Designing a minibinder against a NifU N-terminal domain protein

How can a small protein grip a surface where acidic groups, histidines and other polar side chains lie among hydrophobic ones? Covering nonpolar atoms is generally favorable, but each polar group stripped of water needs a new partner. That is the problem posed by this site on the NIF system FeS cluster assembly NifU N-terminal domain-containing protein from Gammaproteobacteria. Nothing here comes from measurement: every structure and outcome is predicted.

The target sequence is: MFINTVTVNIDFDYQGQHYELKDVIDIDHIIYHEDFYHCVYLSIAQSNNIDLHSYQLEIMMDQTIVFSNEKGCVQGCVSQGVLDLVLLKKAYQKVECLPVIERIIQQHIPKLECSDNITKALVDAYILGKNAS

The starting binder, 90 residues long, is: MSLEEKEEEIREFVEKFKNASEEEIKKFAEKLSVVELRSFVSAFYDFIAEKLGISKKEGHKFYYELLEINKEELAEEAVKQLIKAIKLLQ

Predicted structure:
């Protein structure tokens, strides 16, 4: 159902117990939130039934999130378990605009099969123009 | 994944449950994981917003709030959204 996902893991010890918490994050729904990593911690807490008012949540929010099993536009944005959020936001913008760009190409150059390089150039120009504002 | 593919999955769920009682839908939702429930509610928000002509931003504006409720509350929200979707496709 969702295509831009990533698996997240947090390992920590609390009161003599070892916790291995796991979740799957849908990037589409949190990518533009101002505190992306806070959303990730809340999602992990929800998936692992951690009370939002617990001391356990406070401890887990100090722990490093390990990212893996990236899918969709998240591919290439994780290196050795570490997410590059700046790179992810750039990748997401390109995926988000691609259907619009392809429709524009078909309207002006019907039946012409554009190369991937032309499509990429148009995507880059669109993103550049959008970010100039 | 395209909007067409997401809509088709929602329609398949609506068809599966269109004659089900609310209790049957609740039992189904209770078996889902948190990840599946979040995915389900979010897709229904998008689907219902499109059918009502409401912007997806408005239909999706409460996604952050879904992260602050427990699994039982999330399952209840999924039931509500499925019932709404069934009514919209009647």
């Amino acid at each position: 159902m969702f295509i831009n996902t990533v698996t997240v893991n947090i390992d920590f010890d609390y009161q003599g117990q070892h916790y291995e918490l796991k979740d799957v994050i849908d990037i589409d729904h949190i990518i533009y939130h101002e505190d992306f990593y806070h959303c990730v911690y809340l999602s992990i807490a929800q998936s692992n039934n951690i009370d939002l008012h617990s001391y356990q949540l406070e401890i887990m929010m100090d722990q490093t999130i390990v990212f893996s099993n990236e899918k969709g536009c998240v591919q290439g944005c994780v290196s050795q378990g570490v997410l590059d959020l700046v790179l992810l936001k750039k990748a997401y913008q390109k995926v988000e605009c691609l259907p619009v760009i392809e429709r524009i190409i078909q309207q002006h150059i019907p039946k012409l099969e554009c190369s991937d390089n032309i499509t990429k150039a148009l995507v880059d120009a669109y993103i550049l123009g959008k970010n100039a504002s | 994944m395209s909007l067409e593919e997401k809509e088709e999955e929602i329609r398949e769920f609506v068809e599966k449950f269109k004659n089900a009682s609310e209790e049957e839908i609740k039992k189904f939702a209770e078996k889902l994981s948190v990840v599946e429930l979040r995915s389900f509610v979010s897709a229904f928000y998008d689907f219902i917003a499109e059918k009502l002509g409401i912007s997806k931003k408005e239909g999706h504006k409460f996604y952050y709030e879904l992260l602050e409720i427990n699994k039982e509350e999330l399952a209840e929200e999924a039931v509500k959204q499925l019932i709404k979707a069934i009514k919209l496709l009647q």

Each trial makes its substitutions in the best design so far, which at first is the starting binder. They are carried forward only when they improve on it.

1. How does E9→K change affinity for the target? It probably leaves it unchanged. In the binder's first helix, glutamate only grazes target M1, and lysine does the same. Reversing the charge makes little difference, which suggests that neither side chain has an important electrostatic partner.

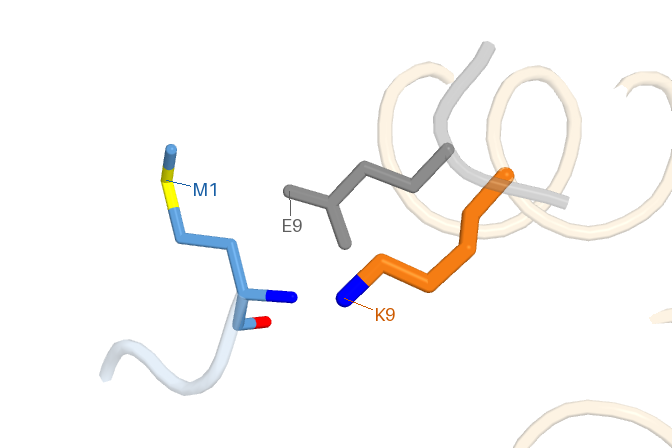
E9→K beside target M1, with the old side chain in gray, the new one in orange and the target in blue. These views use one predicted model apiece and draw its polar contacts as dashes; some don't hold up in repeat predictions, and the text doesn't count them.

2. Does the variant with E9→I and S39→T show enhanced affinity over the best design so far? No, its predicted affinity is comparable. Isoleucine gives up the faint contact with target M1, and threonine, in helix 3, loses the serine's packing against target F2. Those contacts seem to contribute little in their starting form, although the paired substitutions could mask each other.

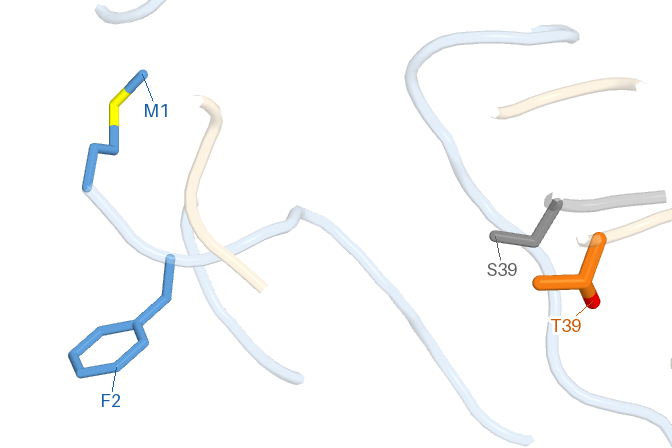
S39→T with target M1 and F2.

3. Would you expect Y63→V to destabilize the binder–target complex? Yes, the complex is likely destabilized severely. Binder Y63, in helix 4, rests against target H29 and I30, whereas the valine variant cannot be placed reliably on the target. A short, branched side chain presumably cannot span the surface that the aromatic ring covers.

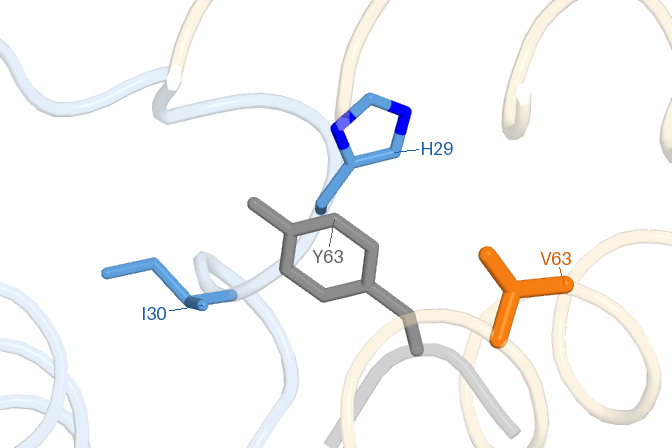
Y63→V, overlaid on the earlier design's pose, with target H29 and I30.

4. If the best design so far acquires S39→M and L67→F, which way does binding move? Sharply downward, most likely. Beforehand, binder S39 touches target F2, and L67 in helix 4 fits against target C39 and S43. Afterward, no dependable arrangement of the complex emerges. A rigid phenyl ring may crowd the space that leucine occupies, but this trial alone cannot assign the loss to either substitution.

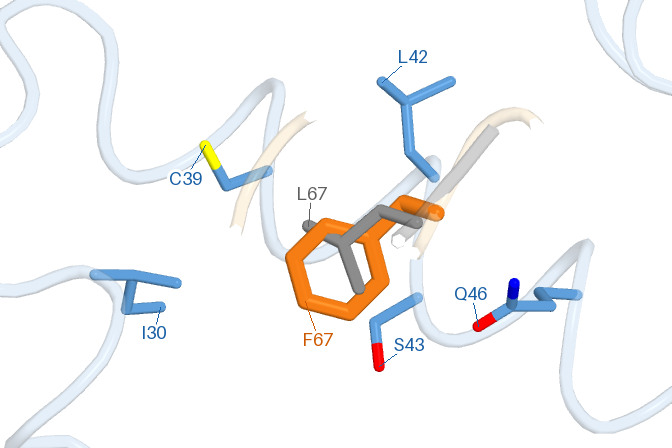
L67→F with target I30, C39, L42, S43 and Q46.

5. Can you estimate whether L66→Y improves, impairs or maintains binding? It likely impairs it greatly. Binder L66, in helix 4, hydrogen-bonds to target Q46 through its backbone, and with tyrosine the binding mode becomes uncertain. Tyrosine offers the same backbone atoms, so the contact does not explain the result. One possibility is that the larger ring disturbs the binder's own packing.

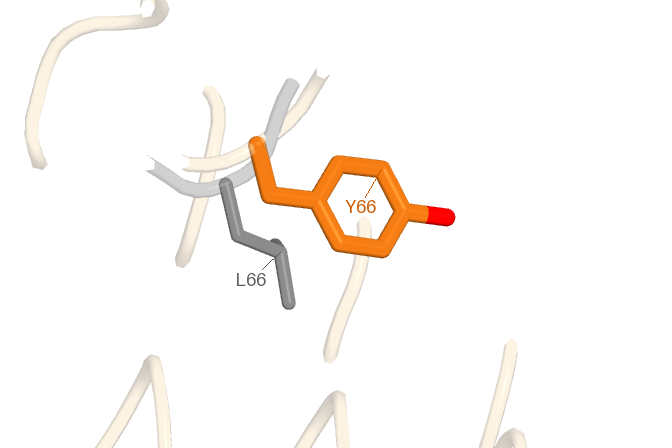
L66→Y, with no target residue near enough to be drawn.

6. How does R38→S change affinity for the target? It probably lowers it steeply. From helix 3, binder R38 forms a salt bridge with target D23 and hydrogen-bonds to the backbones of target V24 and S43 and the side chains of target S43, Q46 and S47. The serine variant finds no convincing fit. Arginine's long arm ends in a charged group that donates hydrogen bonds in several directions, and a short hydroxyl apparently cannot replace it.

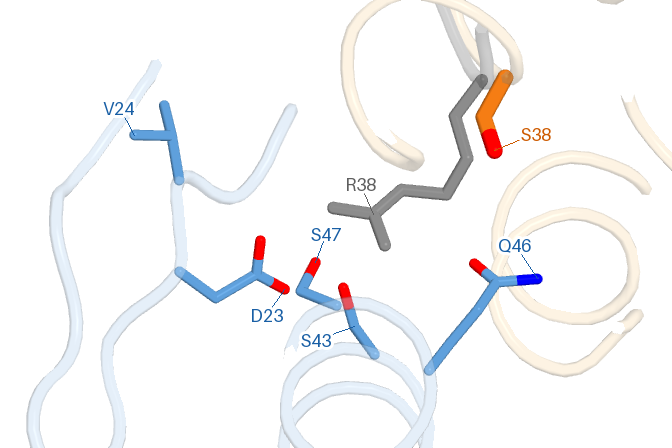
R38→S, overlaid on the earlier design's pose, with target D23, V24, S43, Q46 and S47.

7. Does the R38→G variant bind more tightly than the best design so far? No, its predicted affinity is greatly diminished. Glycine has no side chain to offer target D23 or the surrounding polar groups, and the binder's placement is again unresolved. Since serine fares similarly, the missing arginine network is a likelier cause than glycine's flexibility alone.

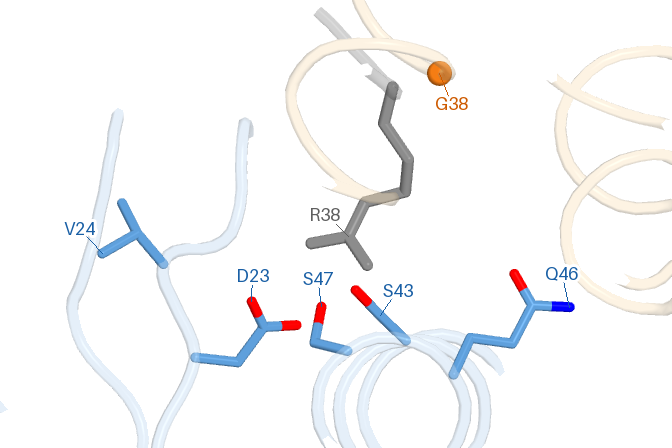
R38→G with target D23, V24, S43, Q46 and S47.

8. Would you expect V35→S to destabilize the complex? No, the complex is likely stabilized. In helix 3, valine merely brushes target D23 and S47, while serine lies against target V24 and hydrogen-bonds to its backbone. A small hydroxyl plausibly suits this exposed stretch of strand better than methyl groups do. The binder also shifts: its E36 meets target F2, its S39 hydrogen-bonds to target D26, and its R38 trades a hydrogen bond with target S43 for packing. The gain may owe something to these adjustments too. V35→S is carried forward.

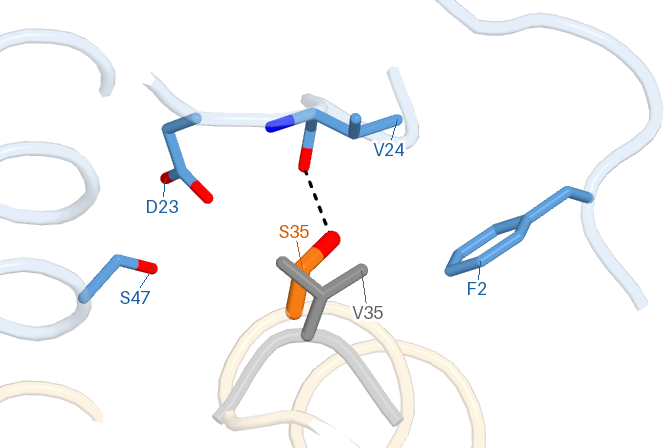
V35→S with target F2, D23, V24 and S47.

9. Suppose the best design so far acquires S35→G: in which direction does binding move? Far downward, most likely. Glycine loses the serine's hydrogen bond and packing with target V24 and only skims target S47. Binder R38 returns from packing to hydrogen bonding at target S43 but loses its bond to the target V24 backbone, and binder E36 leaves target F2. Removing the side chain seems to loosen its neighbors' hold, and glycine may also weaken the helix.

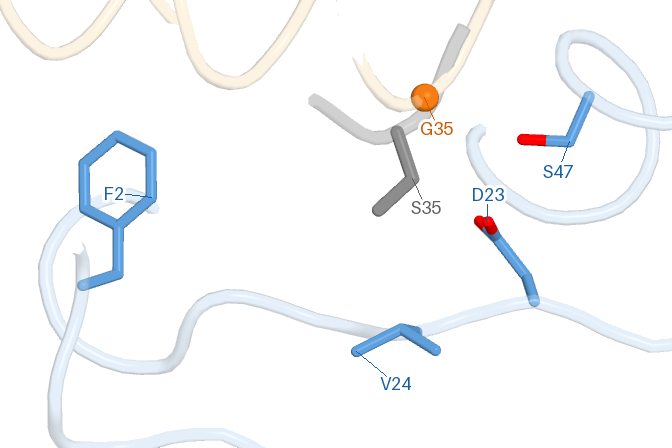
S35→G with target F2, D23, V24 and S47.

10. By your estimate, does E36→I improve, impair or maintain binding? It likely impairs it badly. Binder E36, in helix 3, lies against target F2, but the isoleucine variant has no well-defined position on the target. That contact does not readily explain the loss, since a hydrophobic residue might seem a good partner for phenylalanine. Branching close to the backbone may fit poorly where the flexible glutamate fits well.

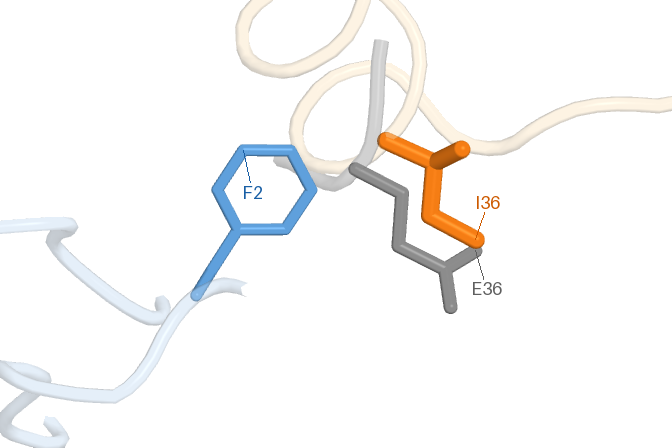
E36→I beside target F2.

11. How do S39→M and A43→D together change affinity for the target? They probably raise it. Both sit in helix 3. Methionine gives up the serine's hydrogen bond to target D26 but still packs against target F2 and D26 and also reaches target V24. Aspartate keeps the alanine's contact with target M1 and adds a hydrogen bond to target H29, though it brings a negative charge close to target D26. Elsewhere, binder F44 meets target M1, binder K56 forms a salt bridge with target E96, and binder H60 hydrogen-bonds to the target H29 backbone, while binder S35 loses its hold on target V24. The gains apparently outweigh the costs, but neither substitution can be credited alone. Both are carried forward. Methionine's acceptability here also points suspicion at L67→F in trial 4, although the surrounding sequence differs.

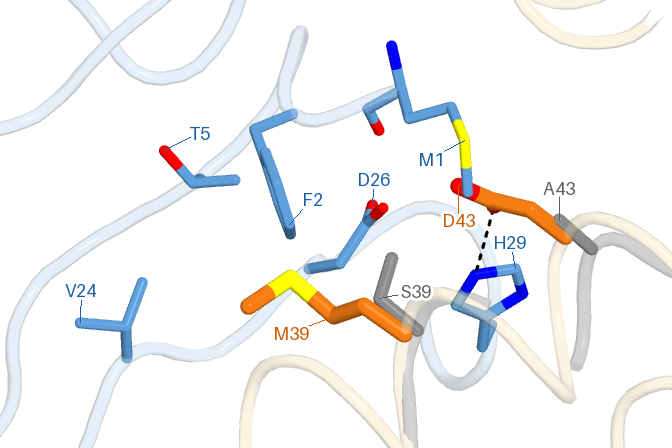
S39→M and A43→D with target M1, F2, T5, V24, D26 and H29.

12. Does the variant with F13→N and K56→Q show enhanced affinity over the best design so far? No, its predicted affinity is diminished. Binder F13 in helix 1 packs against target M1, and K56 in helix 4 pairs with target E96, but neither replacement keeps a lasting contact. Binder K6 also loses target I3 and D26, and binder E36 loses target F2. New contacts from binder R38 to target S43 and from binder L67 to target C39 seem not to compensate. The lost ring, the lost charge or both could be responsible.

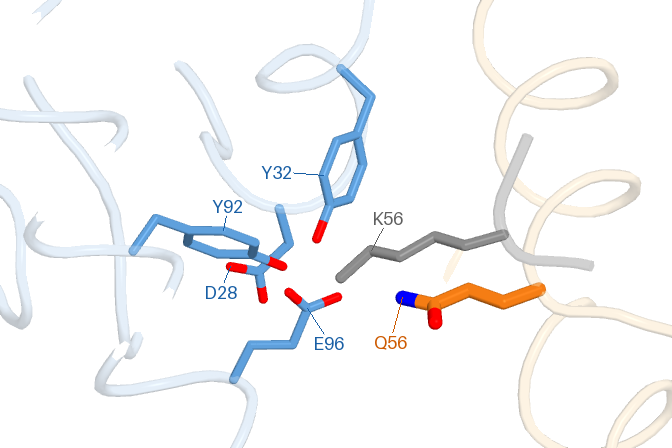
K56→Q with target D28, Y32, Y92 and E96.

13. Would you expect L74→R to destabilize the complex? Yes, it is likely destabilized by a wide margin. Binder L74, in helix 5, has only a glancing contact with target Q46, yet with arginine there is no trustworthy model of the complex. So faint a contact cannot account for the effect. Leucine may instead support the binder's fold, in a place where a charge is costly.

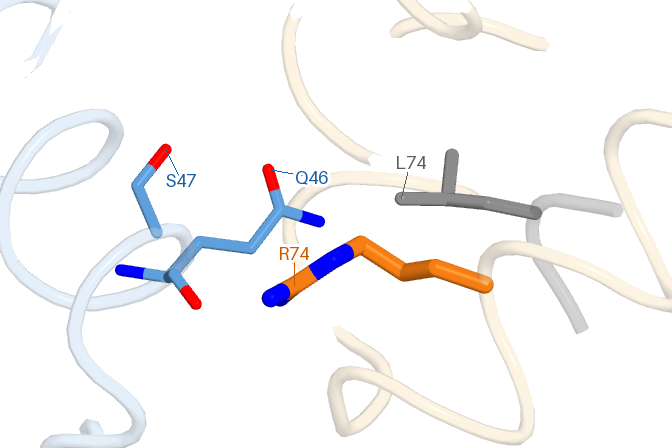
L74→R, overlaid on the earlier design's pose, with target Q46 and S47.

14. If the best design so far takes on E9→F, where does binding go? Upward, most likely. By this stage, binder E9 packs against target M1 and hydrogen-bonds to its backbone. Phenylalanine gives up that bond and keeps the packing. Contacts around target M1 rearrange as binder M39 joins in and binder K6, D43 and F44 withdraw. A broad aromatic face may suit the methionine especially well, given that neither lysine nor isoleucine (paired with S39→T) brings a gain, though those trials use an earlier design. E9→F is carried forward.

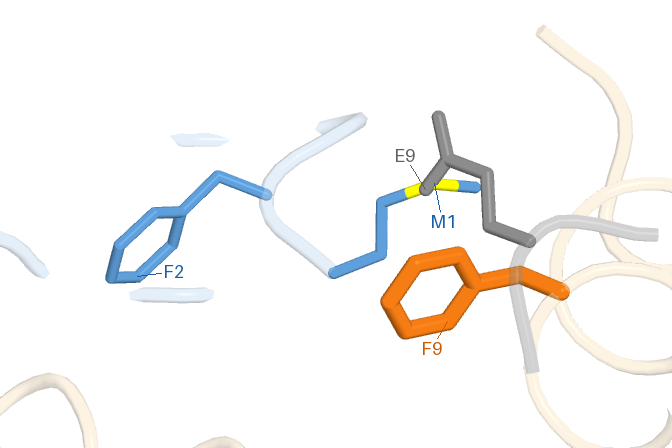
E9→F with target M1 and F2.

15. Would you estimate that M39→L with L67→E improves, impairs or maintains binding? The pair likely impairs it severely. Binder M39 lies against target M1, F2 and D26, and binder L67 against target C39, L42 and S43. The variant settles into no clear binding mode. Burying a carboxylate on the leucine's largely nonpolar patch is a plausible cause, although the shorter reach of leucine at binder position 39 may contribute.

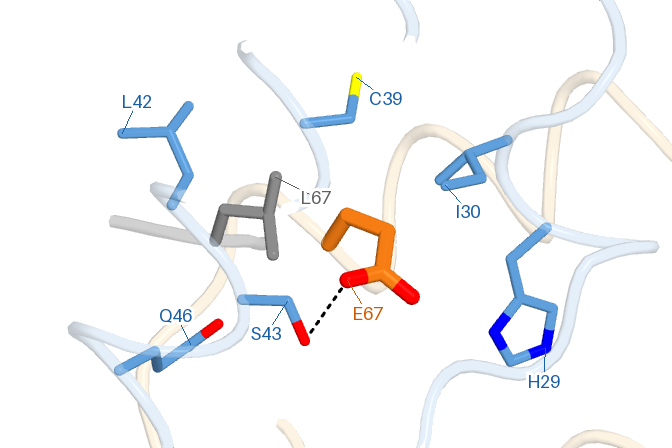
L67→E with target H29, I30, C39, L42, S43 and Q46.

16. How do M1→H and L67→N change affinity for the target? They probably lower it greatly. The binder's own M1, in a loop, touches target I3, while its L67 covers target C39, L42 and S43. With both replaced, the docking becomes unreliable. Asparagine's polar amide is probably a poor stand-in for leucine, but its effect cannot be separated from that of the histidine.

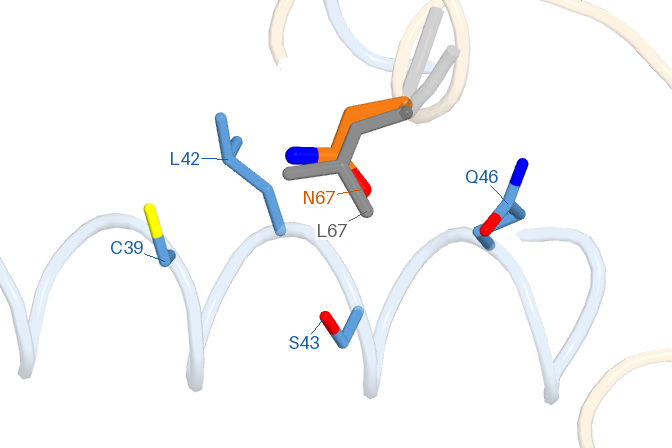
L67→N, overlaid on the earlier design's pose, with target C39, L42, S43 and Q46.

17. Does the Y63→T variant show enhanced affinity over the best design so far? No, its predicted affinity is much diminished. Tyrosine now spans target H29, I30 and C39, whereas threonine scarcely reaches target H29. Farther away, binder E4 loses its packing against target P99 and its salt bridge with target R103, and binder E36 parts from target F2. Together with the valine result, this suggests that the position needs a large side chain to seat the binder.

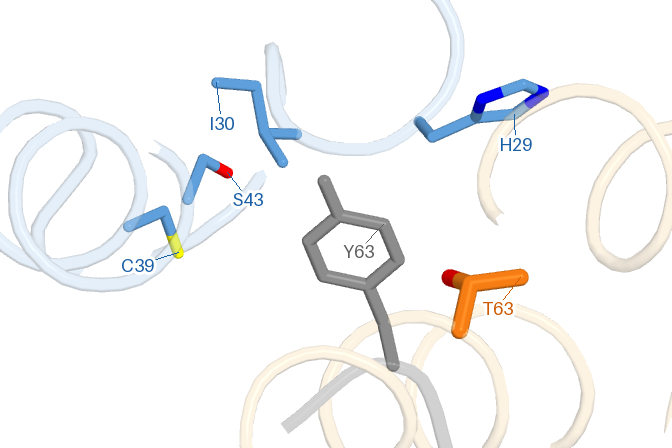
Y63→T with target H29, I30, C39 and S43.

The best design overall comes from trial 14. It carries E9→F, V35→S, S39→M and A43→D, and it is predicted to bind far better than the starting binder, with a well-defined interface.

Its sequence is: MSLEEKEEFIREFVEKFKNASEEEIKKFAEKLSVSELRMFVSDFYDFIAEKLGISKKEGHKFYYELLEINKEELAEEAVKQLIKAIKLLQ

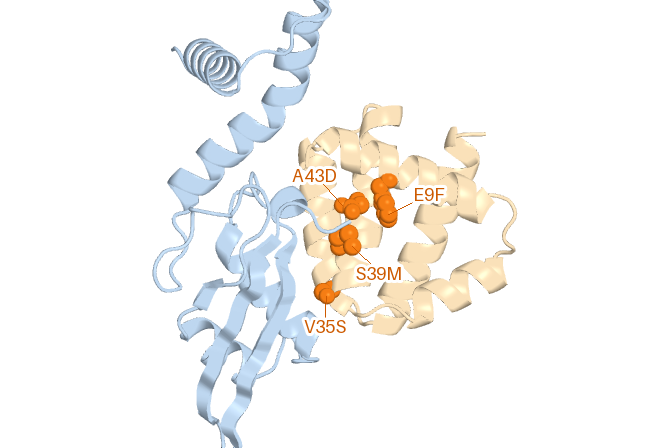
The whole final complex, with the target in pale blue, the binder in pale orange and the side chains that differ from the start as orange spheres.

What, then, does this target want from a binder? The predictions favor a polar anchor beside a hydrophobic one. Binder R38 supplies the first, linking target D23 with the polar groups of target V24, S43, Q46 and S47. Binder Y63 and L67 supply the second, with a large aromatic ring over target H29, I30 and C39 and a medium aliphatic side chain against target C39, L42 and S43. The case for L67 rests on paired substitutions only.

Around these anchors, the predictions favor serine over valine or glycine at binder position 35, even though its hydrogen bond does not persist. They also favor phenylalanine at position 9 against target M1, and the combination of binder M39 and D43 near the target's N-terminus, D26 and H29. They argue against small residues at binder positions 38 and 63, against replacing F13 and K56 together with neutral amides, and probably against polar or bulkier residues at 67. They also favor keeping binder E36, L66 and L74, whose modest contacts with the target give little warning of how costly a substitution can be.